Engineer: How does a binder cover exposed aromatic rings while also satisfying the charged side chains beside them? That is the problem at this site on the ribosomal silencing factor RsfS from Cyanobacteriota.

The target sequence is: MRDRDQLNQSSTIATNPEAQGESQRLAWTIAQAASELQAEDIVLLQVTEVSYLADYFILATGNSKTQVRAISDAIQAKVASQTQQHPVRMEGQAERNWILQDYGDAIAHILLPEEREFYNIEAFWGHAERIDFQST

The starting nanobody is: EVQLVESGGGLVQPGRSLTLSCAASGFTIGNYPAGWYRQAPGKQRELVAAIDDGNTNYADSVKGRFTISRDNAKNSIYLQMNSLRPEDTALYYCARIDPAAPPSDTVWGQGTQVTVSS

Co-folded model of the target and the binder:
């Protein structure tokens, strides 16, 4: 497969907007739920071209363990009601420093500020398209 | 036992170069996103360079000067640091990161000190 042929194939692949739209709606729903709970620094990373794990990573900061849990609950509720999806896997046990929700096409991380800065996972994919949600 | 061990740090003059090495044992480093972080005294830890499946990314402060690479035969990643500045003085850590796992599953090395001083 040549670079020019790959671009042509990418154009052909671009005729499949329904699958991209479903991933985007899921990611948007996650971000909206986090925003409604006043999460800080809500970021979507579109990682489709650089990671096979998901189409989107969504990061949000809660300023307390209580808020991290509340944001996580709100995300689950909103995603279920609007898309009828549930996490295929959820992590964030008794430590409550962060919660991970894996929906397949989207992975959400809800973290305390210290944990988010310590791991800095959003910078890890700094070449991915970044969307700062708080701008409306 | 899963382990990362950094080496290659030291004292160098501004404008000079260093190569940091990170040897992995107990797992195959090439199967994971991995990177270099640094922490200067009194400052917060920051990502310096990352490698995932051949894709690389760099902090703005080091773009064009630092290069991350991987050698699968040696189960190692490297950081080539050129044109070093006093601001690059820090403890440098190698890390394995899995974004689909809890952040606490990150594997860290013990760090290697880089000091850039005239």
């Amino acid at each position: 497969m040549r670079d020019r042929d790959q671009l042509n194939q990418s154009s052909t692949i671009a005729t499949n907007p329904e699958a991209q739209g479903e991933s985007q709606r899921l990611a948007w729903t996650i971000a909206q739920a986090a925003s409604e709970l006043q999460a800080e620094d809500i970021v979507l990373l579109q990682v489709t071209e650089v990671s096979y794990l998901a189409d989107y990573f969504i990061l949000a900061t809660g300023n307390s363990k209580t808020q991290v849990r509340a944001i996580s609950d709100a995300i689950q509720a909103k995603v279920a009601s609007q898309t009828q999806q549930h996490p295929v896997r959820m992590e964030g046990q008794a430590e409550r420093n962060w919660i991970l929700q894996d929906y397949g096409d989207a992975i959400a991380h809800i973290l305390l500020p210290e944990e988010r800065e310590f791991y800095n996972i959003e910078a890890f994919w700094g070449h991915a398209e970044r969307i700062d949600f708080q701008s409306t | 036992e899963v382990q990362l061990v950094e080496s290659g740090g030291g004292l160098v003059q501004p404008g000079r170069s260093l190569t940091l090495s990170c040897a992995a044992s107990g797992f195959t480093i090439g199967n994971y996103p991995a990177g270099w972080y640094r922490q200067a005294p009194g400052k917060q830890r920051e990502l310096v360079a990352a490698i995932d499946d051949g894709n690389t990314n760099y902090a703005d402060s080091v773009k064009g000067r630092f290069t991350i690479s991987r050698d699968n035969a040696k189960n190692s990643i490297y950081l080539q640091m050129n044109s070093l500045r006093p601001e690059d003085t820090a403890l440098y850590y190698c890390a394995r990161i899995d974004p689909a796992a809890p952040p606490s599953d990150t594997v860290w090395g013990q760090g290697t000190q880089v000091t850039v001083s005239s």

Analyst: Every structure and binding outcome here is a computer prediction, not a measurement. Numbering runs sequentially along each chain, without an antibody scheme.

At the start, binder P33, L47, A50 and I97 gather around target F124, while framework residues meet target F118 and Y119. CDR3 reaches across to the strands carrying target R89, E91 and W98.

Engineer: What does D52N do in the binder's CDR2?

Analyst: It is predicted to improve binding. The aspartate hydrogen-bonds to target W125, whereas the asparagine rests against target F124 and bonds to its backbone. An amide can donate a hydrogen bond where a carboxylate cannot, which may explain the gain. The substitution is kept.

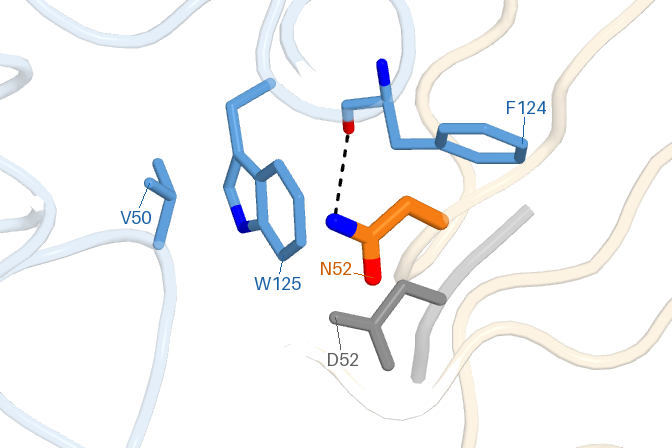
D52N near target V50, F124 and W125, with the old side chain gray, the new one orange and target residues blue. In every panel, a dashed line is a polar contact in that particular model; the description keeps to bonds found in a majority of the models.

Engineer: And adding A100R/A101S in CDR3?

Analyst: That design is more likely to bind, by the model. Arginine keeps alanine's backbone bond to target R89, and adds a salt bridge to target D102, backbone partners at target L53 and G104, and packing against L53 and I107. Serine turns a marginal contact into hydrogen bonds with target R89 and E91. Both plausibly suit this charged patch, though their shares cannot be separated, and both carry forward.

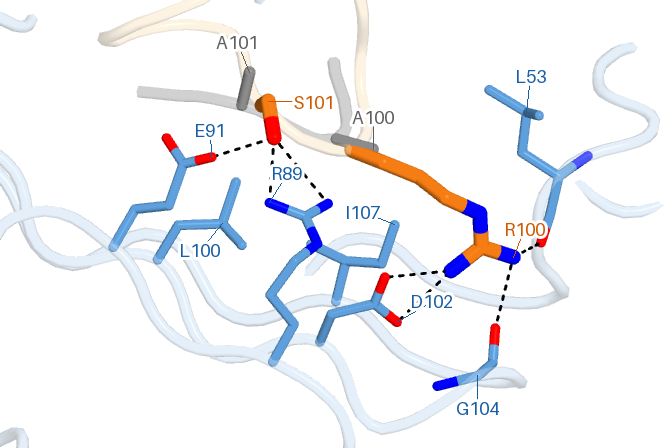
A100R/A101S with target L53, R89, E91, D102, G104 and I107.

Engineer: How does P99L/S104T fare?

Analyst: It is predicted to impair binding. Leucine retains proline's contacts with target F57 and W125 and trades target L53 for I121. Threonine loses serine's hydrogen bond to target E91. That loss or a loop loosened by removing proline could be responsible, and neither substitution stays.

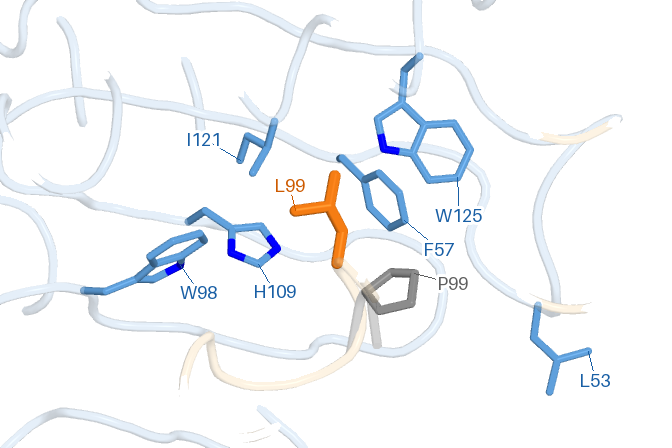
P99L among target L53, F57, I121 and W125.

Engineer: What about S104G alone?

Analyst: By the model, it is less likely to bind than the best design so far. Glycine has no hydroxyl to offer target E91 and makes no lasting contact. This suggests the bond matters, though extra flexibility may also cost something. Serine remains.

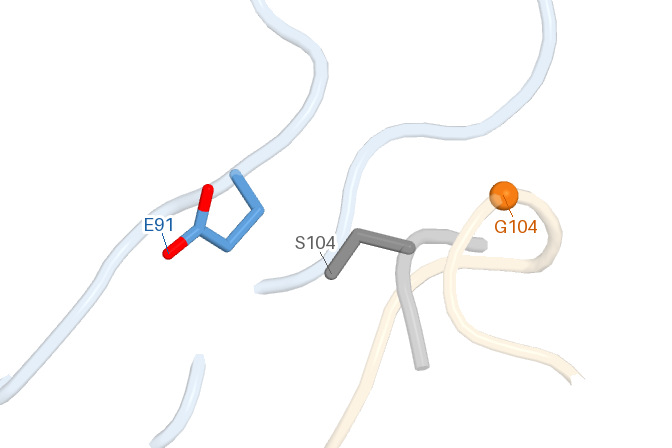
S104G beside target E91.

Engineer: What comes of I29V/A34M/D105N?

Analyst: Together they are predicted to improve binding, and all three are kept. Binder position 29 stays off the target, and position 34 only grazes target F124 with either side chain. Binder D105 sits near the likewise negative target E91, while asparagine is neutral and makes no stable contact. Binder S104 also gains a backbone bond to E91. Relief of repulsion is a reasonable inference, but this trial does not isolate it.

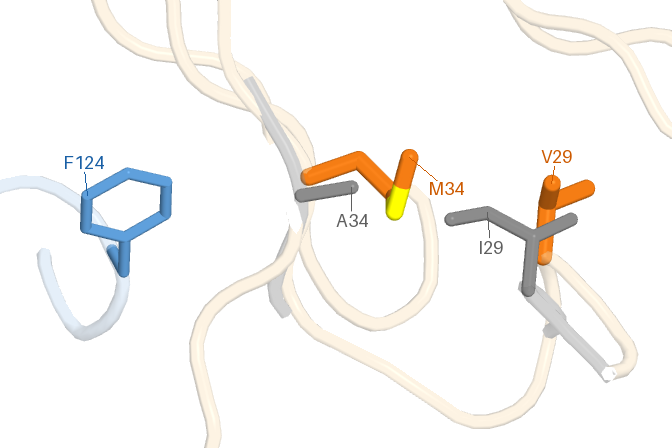
A34M and I29V, shown with target F124.

Engineer: And D53E/S104T?

Analyst: Predicted binding is essentially unchanged. In CDR2, the longer glutamate reaches target V50 and hydrogen-bonds to target H127, which aspartate only brushes. Threonine here keeps a hydrogen bond to target E91, but loses the backbone one. Gains and losses may cancel, and the best design so far stands.

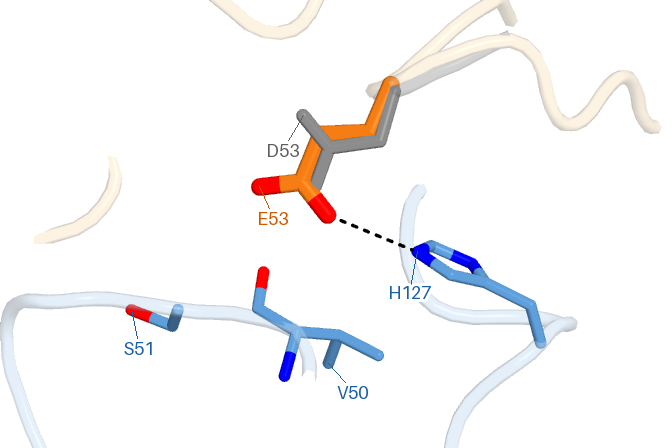
D53E near target V50, S51 and H127.

Engineer: What happens with G30S/N31D/P33A in CDR1?

Analyst: The design is far less likely to bind, by the model, and is set aside. Proline lies against both target F124 and W125, but alanine reaches only F124. Binder position 30 stays out of contact, and position 31 loses a faint touch on target Y52. Reduced cover of the aromatic pair is a likely cause, though the other substitutions may contribute.

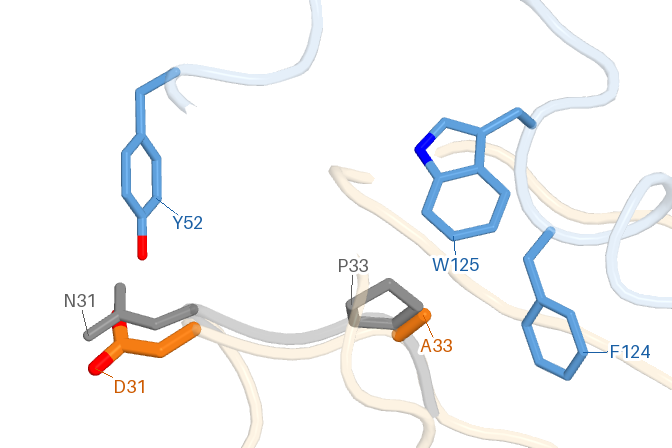
P33A and N31D with target Y52, F124 and W125.

Engineer: How about I97V/P99V/R100G in CDR3?

Analyst: This is predicted to impair binding severely. Binder V97 still meets target F124, and V99 touches target F57 and I121 as well as W125. Glycine preserves the backbone bond to target R89 but gives up arginine's contacts with target D102, G104 and I107. Losing those, along with loop stiffness, probably outweighs the new packing. None is kept.

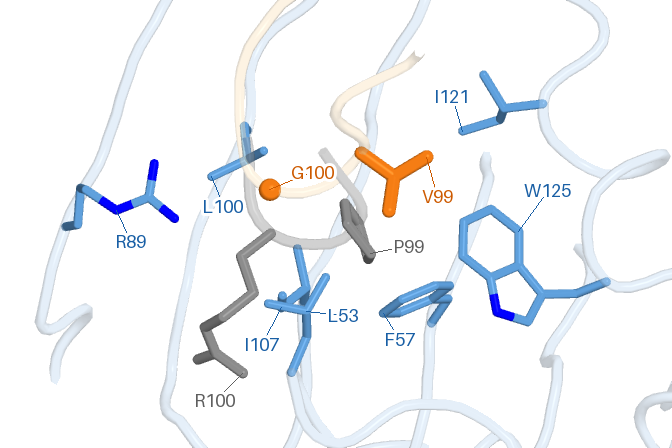
R100G and P99V with target F57, R89, I107, I121 and W125.

Engineer: What does S101V/P102G do?

Analyst: It makes binding less likely, by the model. Valine cannot replace serine's hydrogen bonds to target R89 and E91. Proline sits against target W98 and H109, whereas glycine merely skims target W98 and L100. Either the polar loss or the poorer packing could explain the result, and the pair is dropped.

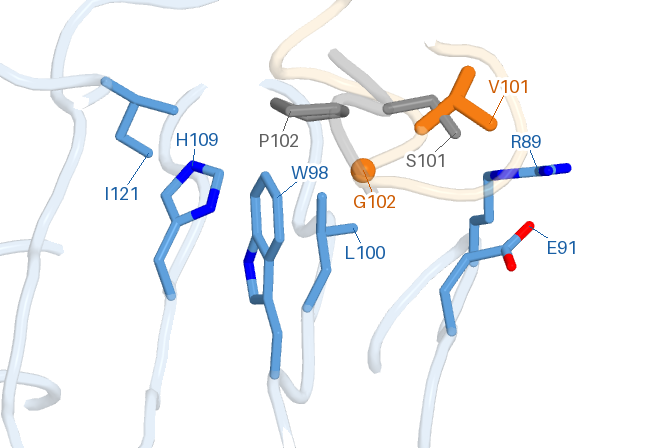
S101V/P102G facing target R89, E91, W98, L100 and H109.

Engineer: And Y32I/S104Y?

Analyst: The pair is predicted to impair binding and is not retained. Neither residue at binder position 32 holds a contact. The new tyrosine at 104 lies against target E91, G92 and L100 and bonds to the backbone of target W98, but serine's bonds to E91 disappear. Broader contact apparently does not compensate, although Y32I could act indirectly.

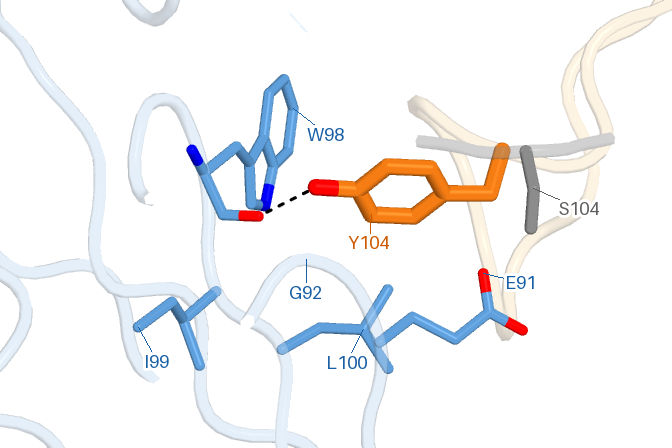
S104Y with target E91, G92, W98 and L100.

Engineer: Where does P33I/N52I lead?

Analyst: To a design much less likely to bind, by the model. Binder I33 still contacts target F124 and W125. Binder I52, lacking an amide, loses the bond to the F124 backbone and the contact with target H127, and scarcely reaches target V50 and W125. The missing bond and the altered shape at 33 may both matter. Neither substitution goes forward.

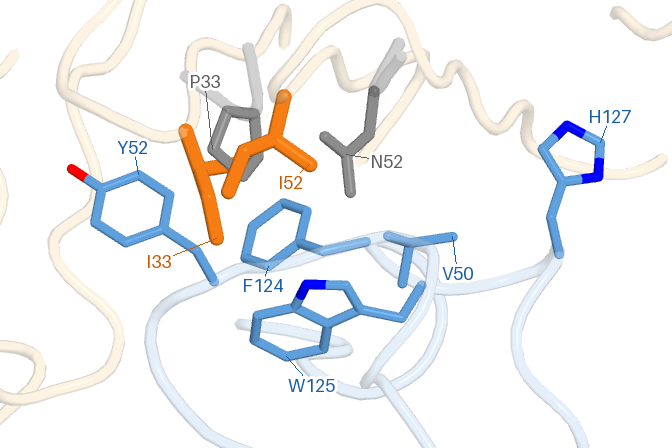
N52I and P33I near target V50, F124, W125 and H127.

Engineer: What about N57F/R100W?

Analyst: These are predicted to impair binding, so both are discarded. In CDR2, phenylalanine stays against target A123 but loses asparagine's bond to its backbone. Tryptophan contacts target L53 and I107 without arginine's salt bridge to target D102 or its bond to target G104. Each exchanges polar pairing for bulk, which seems a poor trade in at least one place.

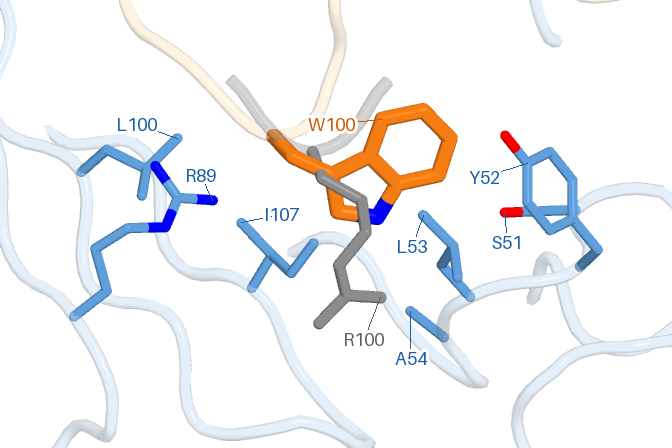
R100W beside target L53, R89 and I107.

Engineer: And P33Q by itself?

Analyst: It is predicted to impair binding greatly, and proline stays. Glutamine touches the same target residues, F124 and W125, so those contacts alone do not explain the drop. Elsewhere, binder N52 loses its bond to the F124 backbone, and framework contacts with target E114 and F118 go. Proline's rigid, nonpolar ring may seat the binder in a way that a flexible, polar chain cannot.

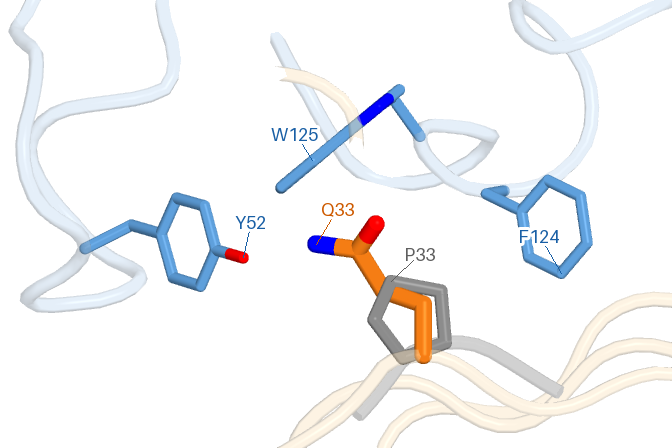
P33Q with target Y52, F124 and W125.

Engineer: How does P33L/I97F/R100W compare?

Analyst: By the model, it is far less likely to bind, and it is not adopted. The substitutions replace two residues lying against target F124 and the arginine paired with target D102. The binder cannot be placed reliably, so there are no new contacts to interpret.

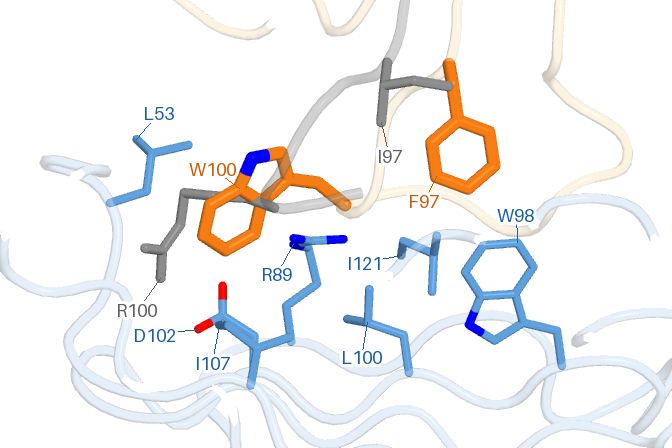
R100W and I97F, shown with target L53, R89, W98, D102 and I121.

Engineer: What does N52Q do?

Analyst: It is predicted to impair binding. Glutamine leans on target F124 and W125 but loses asparagine's bond to the F124 backbone and its contact with target H127. The extra methylene probably puts the amide out of position, so asparagine stays.

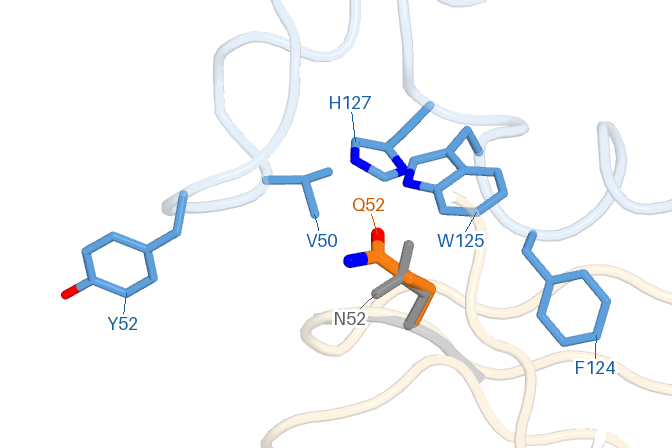
N52Q near target F124, W125 and H127.

Engineer: Which design is best overall?

Analyst: The one carrying I29V/A34M/D52N/A100R/A101S/D105N. By the model, it is far more likely to bind than the starting nanobody, and its interface is predicted with confidence.

Its sequence is: EVQLVESGGGLVQPGRSLTLSCAASGFTVGNYPMGWYRQAPGKQRELVAAINDGNTNYADSVKGRFTISRDNAKNSIYLQMNSLRPEDTALYYCARIDPRSPPSNTVWGQGTQVTVSS

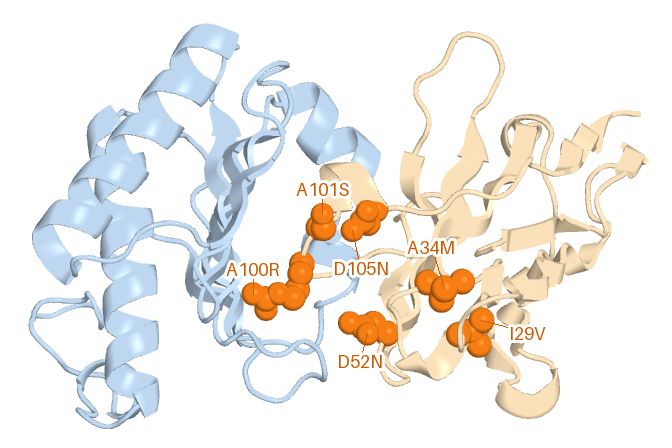
The whole final complex, with the target pale blue, the binder pale orange and side chains that differ from the start as orange spheres.

Engineer: So what does this target want from a binder?

Analyst: The predictions favor a nonpolar enclosure for target F124, built from binder P33, Y37, L47, A50 and I97, with binder Y37, R45 and W108 covering the neighboring target F118 and Y119. Every design lacking P33 fares much worse, though only P33Q isolates that position.

Around this core, they favor polar groups of matching length and charge: a short amide at binder 52 for the target backbone, arginine at 100 for target D102, and small hydroxyl side chains at 101 and 104 for target E91. Binder P99, P102 and P103 supply packing against target W125 and W98 and may stiffen CDR3.

They disfavor lengthening binder N52 or stripping S104 to glycine. With less certainty, because the substitutions come in groups, they also disfavor an acid near target E91, removing CDR3 prolines, and exchanging hydrogen-bonding side chains for hydrophobic bulk.